The target was a STAS/SEC14 domain-containing protein from Pontibacter, and the binder was a 63-residue minibinder.

Target sequence: MEIASEEVFQNSFVRVLYNKAASLLIIKWTRQIDLEERKEGFSWALDFSISQSVKYWLIDDEEIFIITSQEQEWVEGPWTELVATSGILKIAVCLQDHYNSLATLTDFTRRAKDNYLRHGVTQHEVFMDVQTALEWLLTKEE

Starting binder sequence: MYEIRLSDRPALLALLNRYEVLYAKYLNRDSPRPIYLFGMRDKETGEEIDVIARDGILYVYPR

Backbone model:
């Protein structure tokens, strides 16, 4: 496959890129967002993923410096179960490195990993750089 | 009111360790220059404050 990725959606706060050959969706927030914007971007990405049988997500939070308690509650409540039952096998989140120093966010990412496995088989991991995340997402164990 | 540069990592971490960030609002959704309102709550006292983020600076408004 010569085409690596195709932009399938964008607006003022998110770009969504799709690599069909890799079954990979890249969700890149282009600035800090609020809960409504997170719901809109993620819901679009999920609908697309179901329609195209997407297996792998990369969520690029490079432009995000705060994930609020309201956003964390929405993700842990309704969102995780919906995604975990939709055929997605791996989710990589690329966060800024200051998040490692915040116990609340470390607890949130640990719970997210456990919550996905509680509802299905989706693996969820956090990374500090995109290249490492892509290697993890696309490495196949035979 | 006091100011914290986002690039001042120790000051940012001190703020985020003291306050839980409850919600965020993007105040100028149609502009390329983002302005954010963060509602924060002191983890020990429950005091709520507003923080405005603009151009890499947090403007903290204690009560």
């Amino acid at each position: 496959m010569e085409i690596a990725s195709e932009e399938v959606f964008q607006n003022s706060f998110v770009r969504v890129l799709y690599n069909k050959a890799a079954s990979l969706l890249i969700i890149k927030w282009t600035r800090q967002i609020d809960l409504e914007e997170r719901k809109e971007g993620f819901s679009w990405a999920l609908d697309f993923s179901i329609s195209q049988s997407v297996k792998y997500w990369l969520i690029d939070d490079e432009e995000i410096f705060i994930i609020t308690s309201q956003e964390q509650e929405w993700v842990e409540g309704p969102w995780t179960e919906l995604v975990a039952t939709s055929g997605i096998l791996k989710i990589a989140v690329c966060l800024q490195d200051h998040y490692n120093s915040l116990a609340t966010l470390t607890d949130f990412t640990r719970r997210a990993k456990d919550n996905y496995l509680r509802h299905g088989v989706t693996q969820h991991e956090v990374f500090m750089d995109v290249q490492t995340a892509l290697e993890w997402l696309l490495t196949k164990e035979e | 009111m006091y100011e914290i540069r986002l690039s001042d990592r120790p000051a940012l971490l001190a703020l985020l360790n003291r306050y839980e960030v409850l919600y965020a609002k993007y105040l100028n959704r149609d502009s390329p220059r983002p302005i954010y309102l963060f509602g924060m709550r002191d983890k020990e006292t429950g005091e709520e404050i507003d923080v405005i983020a603009r151009d890499g600076i947090l403007y903290v408004y204690p009560r």

The site spanned three stretches of the target: a polar, partly acidic patch from R31 to E37, a segment from F65 to Q70 offering hydrophobic side chains and backbone hydrogen bonds, and the region around H98 and L102. All structures and effects described here came from computational predictions, not measurements.

## Candidate 1: Y26->D, Y36->Q

The binder's Y26, in strand 2, lay against target R31 and hydrogen-bonded to it, while Y36, in strand 3, bonded to the backbone of target Q32. With Y26->D and Y36->Q, predicted affinity fell sharply. No reliable binding arrangement emerged. Losing both rings, or bringing aspartate near the acidic patch, may have been responsible.

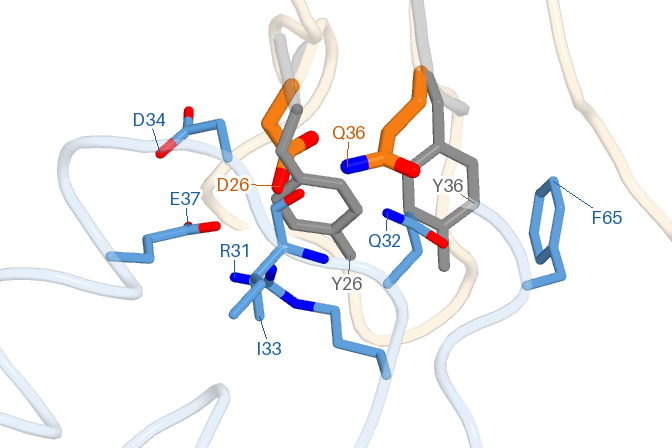
Y26->D and Y36->Q overlaid on the earlier pose, with old side chains gray, new ones orange, and target residues, including R31 and Q32, blue. Each close-up shows one of several predicted models, with close polar atoms joined by dashes; the text goes by what most predictions agree on, which may be fewer bonds.

## Candidate 2: V21->N

In the binder's strand 2, V21 rested against target I66 and T68 and paired its backbone with S69. The V21->N variant's modelled grip was far looser. The binder could not be placed confidently, probably because a polar amide suited this hydrophobic contact poorly.

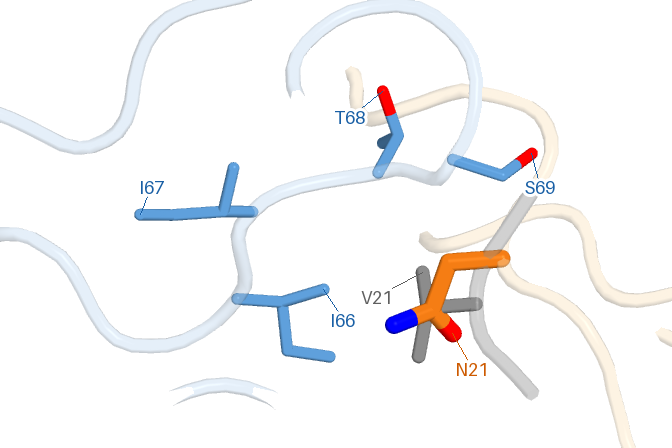
V21->N beside target I66, T68 and S69.

## Candidate 3: V21->Y, Y36->E

These mutations replaced the valine against target I66 and the tyrosine against Q32. Carrying both, the binder was expected to attach much less firmly. Its position became uncertain. Tyrosine may have crowded the valine's space, though the glutamate could also have hurt.

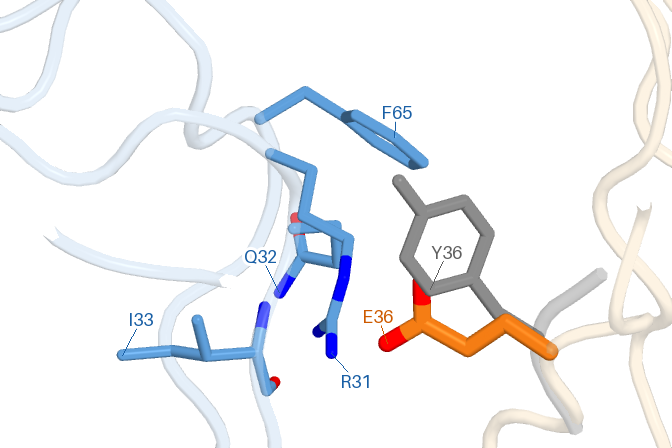
Y36->E overlaid on the earlier pose, near target R31, Q32 and I33.

## Candidate 4: Y36->F

This mutation removed only the hydroxyl that bonded to target Q32's backbone. With Y36->F, predicted affinity rose, giving a new best design so far. The ring contacted target Q32, I33 and D34, and binder L12 gained contact with H98. Closer seating of the ring plausibly outweighed the lost hydrogen bond.

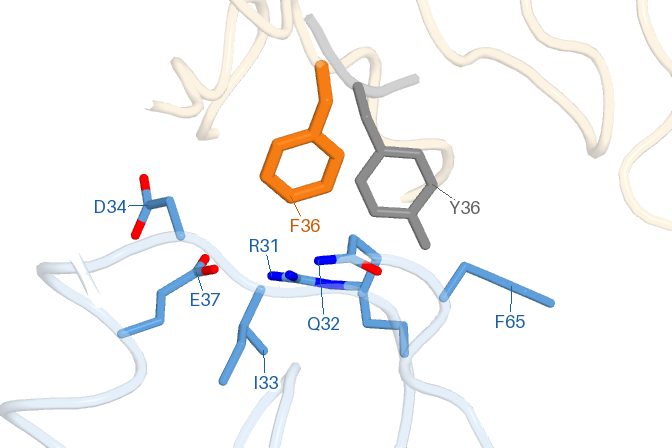
Y36->F beside target Q32, I33 and D34.

## Candidate 5: L22->V

The binder's L22, in strand 2, shared a backbone hydrogen bond with target Q70. The L22->V variant's computed grip was far looser than that of the best design so far. No dependable pose remained. A backbone contact alone did not explain this, but valine branches nearer the main chain and may have disturbed the pairing.

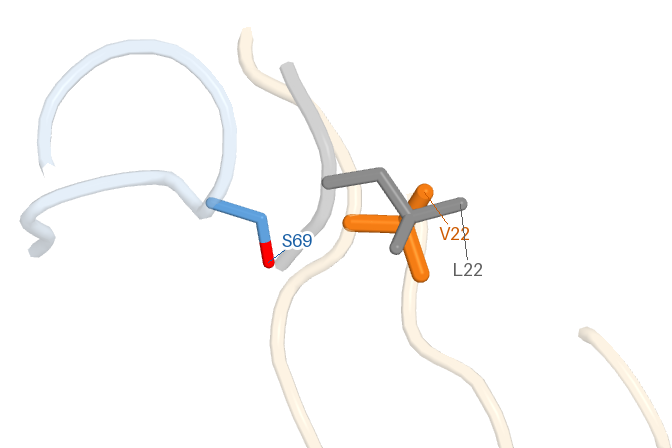
L22->V near target S69.

## Candidate 6: L13->N

On the binder's helix, L13 lay against target H98, S101 and L102. Carrying L13->N, the binder was predicted to attach less firmly. Asparagine only grazed target N100 through A103, suggesting that this patch preferred a larger, nonpolar partner.

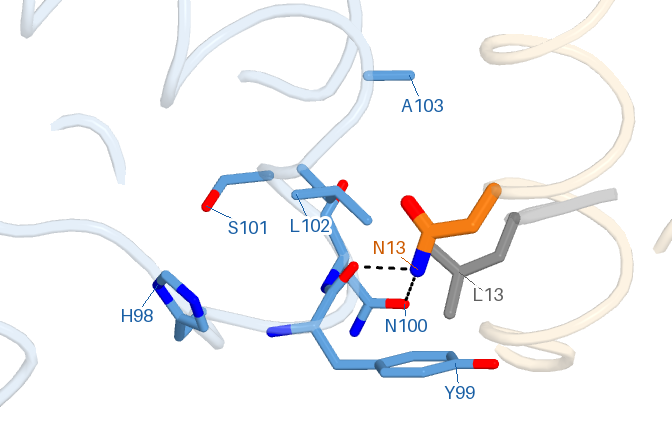
L13->N among target H98, S101 and L102.

## Candidate 7: L6->M

The binder's loop residue L6 leaned on target F65. With L6->M, computed affinity fell. Methionine kept that contact, leaving the cause unclear, although a flexible chain generally costs more to hold still.

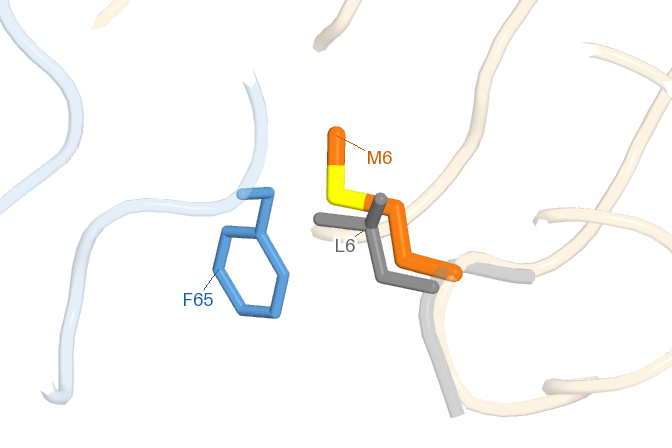
L6->M beside target F65.

## Candidate 8: N17->K, K43->R

The binder's helical N17 brushed target S101, L102 and A103, and its loop residue K43 hydrogen-bonded to T104. The double variant's predicted grip was tighter, and both mutations were kept. K17 only skimmed L102, R43 had no lasting contact, and binder L16 shifted from target I66 to Y99. These contacts did not readily explain the gain.

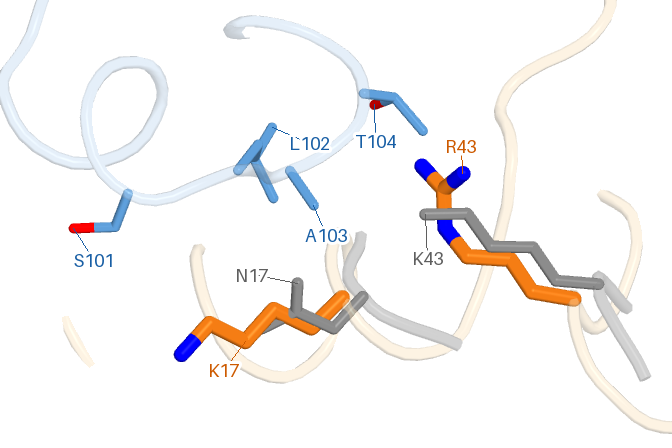
N17->K and K43->R near target S101 through T104.

## Candidate 9: A53->Y

In the binder's strand 4, A53 had no stable contact with the target. Carrying A53->Y, the binder was expected to attach more firmly, and it became the best design so far. Tyrosine reached target Q32, apparently spanning a gap that alanine could not. Binder K17 also settled against S101, while Y26 stopped resting on R31.

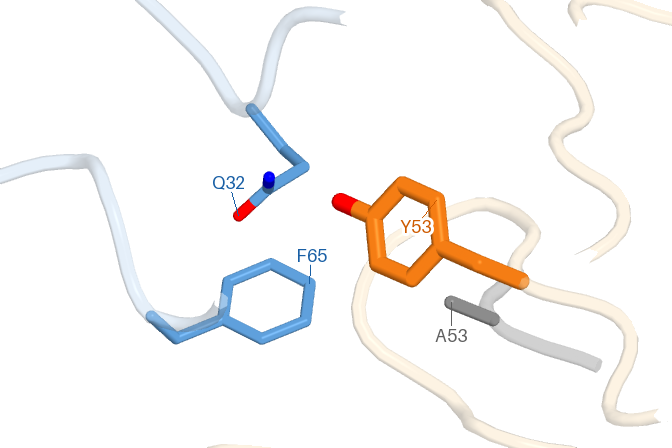
A53->Y near target Q32 and F65.

## Candidate 10: R29->A

From a binder loop, R29 formed salt bridges with target D34 and E36. With R29->A, predicted affinity dropped steeply. Alanine made no persistent contact, suggesting that charge pairing with the acidic patch was a major anchor.

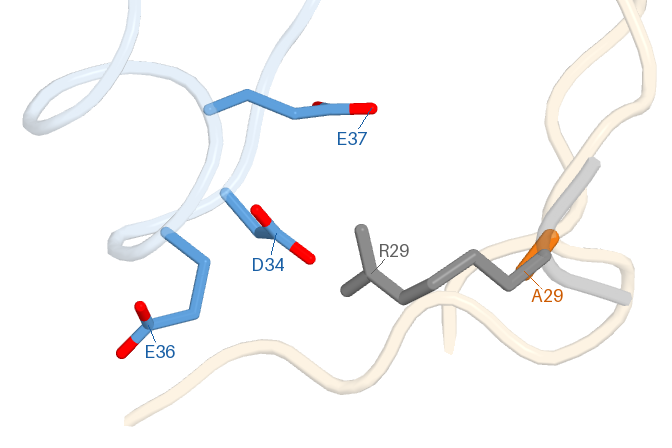
R29->A near target D34, E36 and E37.

## Candidate 11: L13->Q, L22->I, M40->I

Binder L13 touched target S101 and L102, L22 paired with Q70, and M40, in strand 3, grazed I66. The triple variant's modelled grip was much looser. Q13 hydrogen-bonded to S101 and still touched L102, I22 paired with S69 and Q70, and I40 lost contact. Binder R9 also gained a salt bridge to D97. The added polar bonds seemingly could not make up for poorer hydrophobic fit.

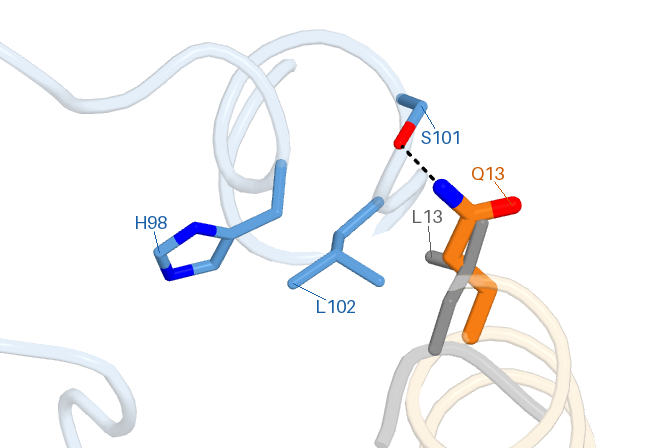
L13->Q beside target H98, S101 and L102.

## Candidate 12: Y53->A, G56->D

Binder Y53 rested on target Q32, whereas the loop residue G56 had no regular partner. Carrying Y53->A and G56->D, the binder was predicted to attach less firmly. Neither new residue engaged the target. Undoing the earlier tyrosine gain was the simplest explanation, though aspartate may have contributed.

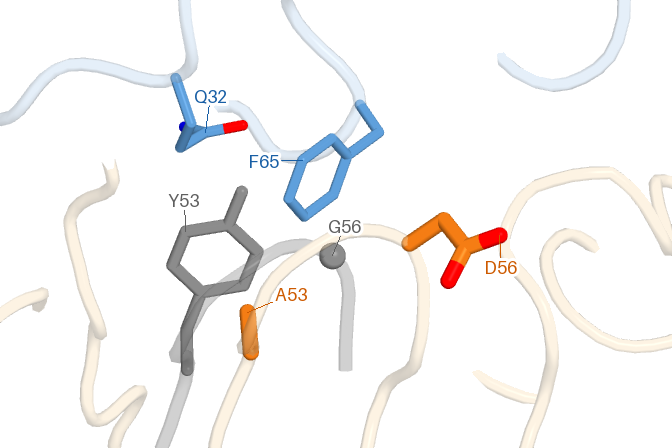
Y53->A and G56->D with target Q32 and F65.

## Candidate 13: V21->S

Serine replaced the binder valine seated against target I66 and T68. With V21->S, computed affinity fell greatly. No trustworthy pose was found. As with asparagine, losing nonpolar contact probably undermined the neighboring backbone pairing.

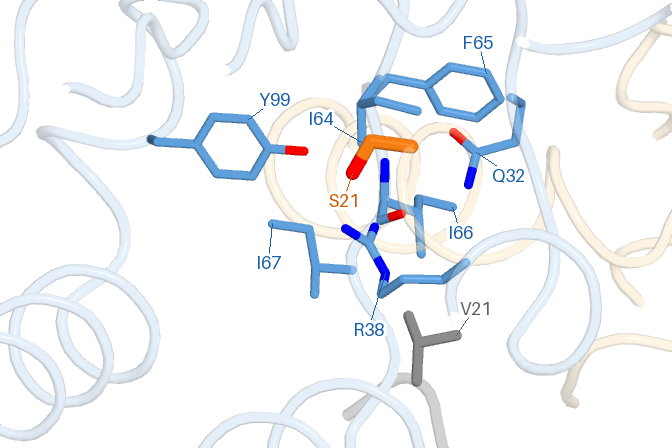
V21->S overlaid on the earlier pose, with target F65, I66 and I67.

## Candidate 14: L6->I, R9->K, S31->T

Binder L6 touched target F65, helical R9 hydrogen-bonded to Q96, and the loop residue S31 had no consistent contact. This variant's predicted grip was tighter, and all three mutations were carried forward. I6 stayed on F65, K9 just reached Q96, and T31 remained unengaged. Isoleucine may have fitted the ring better, but no mutation could be credited alone.

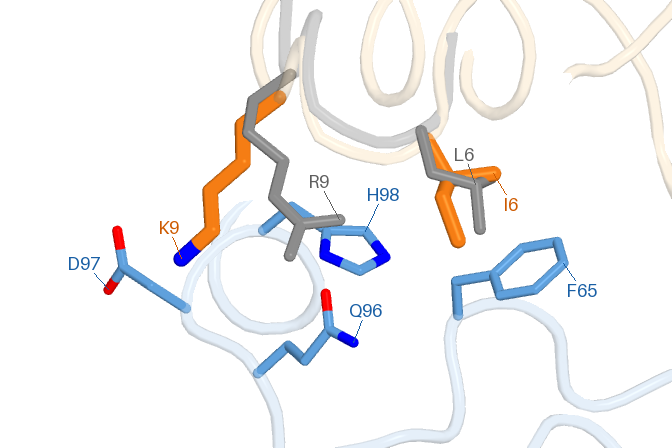
L6->I and R9->K near target F65, Q96 and H98.

## Candidate 15: V21->L, F38->K

Binder V21 and F38, the latter in strand 3, both pressed against target I66 and T68, and F38 also met Q32. Carrying V21->L and F38->K, the binder was expected to attach far less firmly. It had no reliable placement. Burying lysine's charge was a likely cost, and leucine may have been too large.

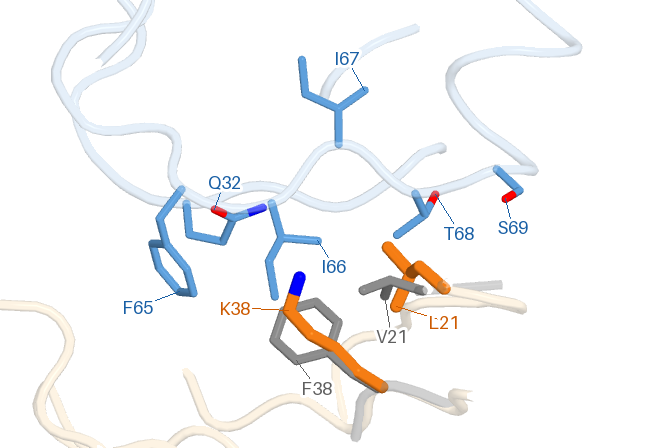
V21->L and F38->K overlaid on the earlier pose, near target Q32, I66 and T68.

## Candidate 16: Y53->L

In the best design so far, Y53 now lay against target F65. With Y53->L, predicted affinity declined. Leucine touched Q32 instead, and losses elsewhere included binder R29's salt bridge to E36. An aromatic ring seemed to fill this space better.

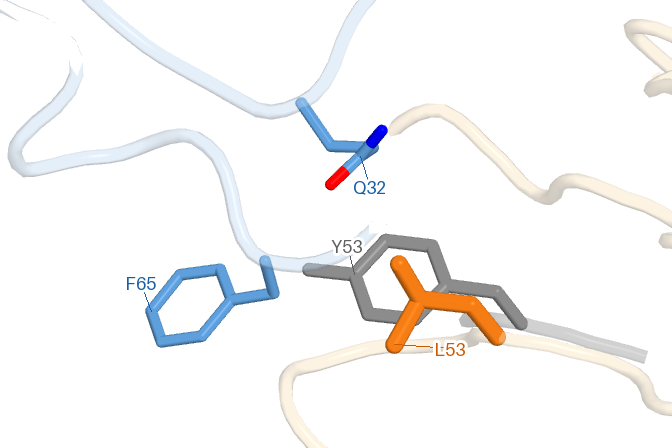
Y53->L near target Q32 and F65.

## Candidate 17: L22->T, M40->F

Binder L22 paired with target Q70, and M40 lightly touched I66. The double variant's computed grip was looser. T22 kept the backbone bond and F40 pressed on I66, but binder V21 lost contact with T68. Either threonine's branching or phenylalanine's bulk may have displaced strand 2.

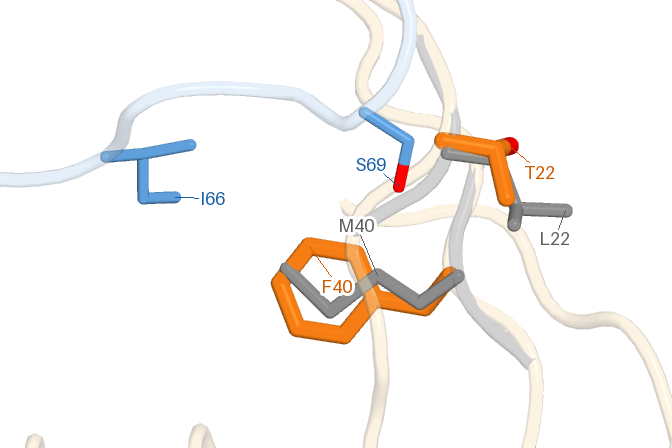
L22->T and M40->F near target I66 and S69.

## Candidate 18: K17->Q, Y26->R

Binder K17 lay against target S101, and Y26 against D34 and E37. Carrying K17->Q and Y26->R, the binder was predicted to attach about as firmly, so neither was kept. Q17 bonded to S101's backbone, and R26 formed salt bridges with D34 and E37. Binder R29 lost its own bridges, suggesting that one arginine merely took over from the other.

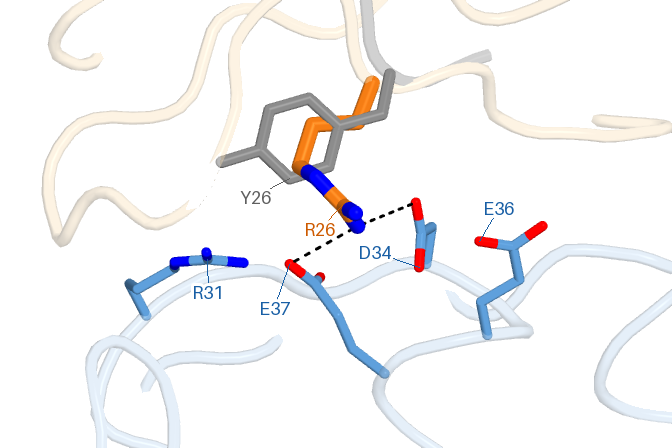
Y26->R beside target D34, E36 and E37.

## Candidate 19: R29->N, R43->H, Y53->I

Binder R29 bridged to target D34 and E36, R43 brushed T104, and Y53 touched F65. With all three mutated, modelled affinity fell sharply. H43 still brushed T104, but N29 and I53 had no lasting contacts. Losing the charge and the ring probably both mattered, as the single mutations at those positions had suggested.

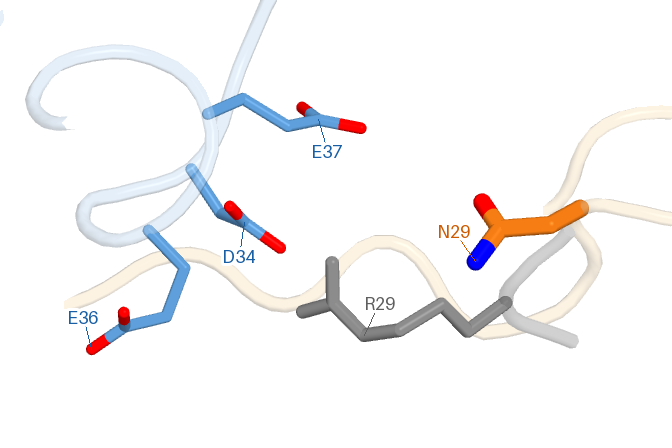
R29->N near target D34, E36 and E37.

## The final design and the target's preferences

Candidate 14 was the best overall, with predicted binding far stronger than at the start. It carried L6->I, R9->K, N17->K, S31->T, Y36->F, K43->R and A53->Y.

Final binder sequence: MYEIRISDKPALLALLKRYEVLYAKYLNRDTPRPIFLFGMRDRETGEEIDVIYRDGILYVYPR

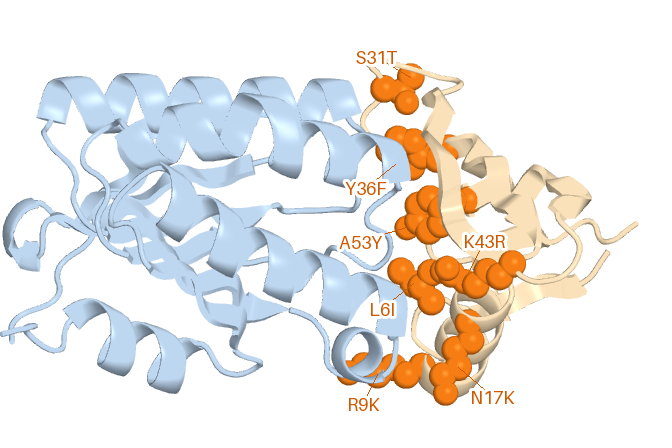
The final complex, with the target pale blue, the binder pale orange, and side chains that differ from the start as orange spheres.

The predictions favored a binder strand paired with target S69 and Q70, with a compact valine at position 21 against I66 and T68, and leucine at 22. Around it they favored nonpolar and aromatic side chains: leucine at 13 against S101 and L102, phenylalanine at 36 against Q32 through D34, and tyrosine at 53 near Q32 and F65. Phenylalanine at 38 and isoleucine at 6 completed this surface, though neither was tested alone. The target's acidic patch was well served by arginine at binder position 29, with no evident benefit from a second at 26.

The predictions disfavored polar residues at binder positions 13 and 21, methionine at 6, smaller nonaromatic residues at 53, and loss of the charge at 29. Candidates with larger residues at 21, lysine at 38, or branching next to the backbone at 22 also fared worse, although among these only L22->V was tested on its own.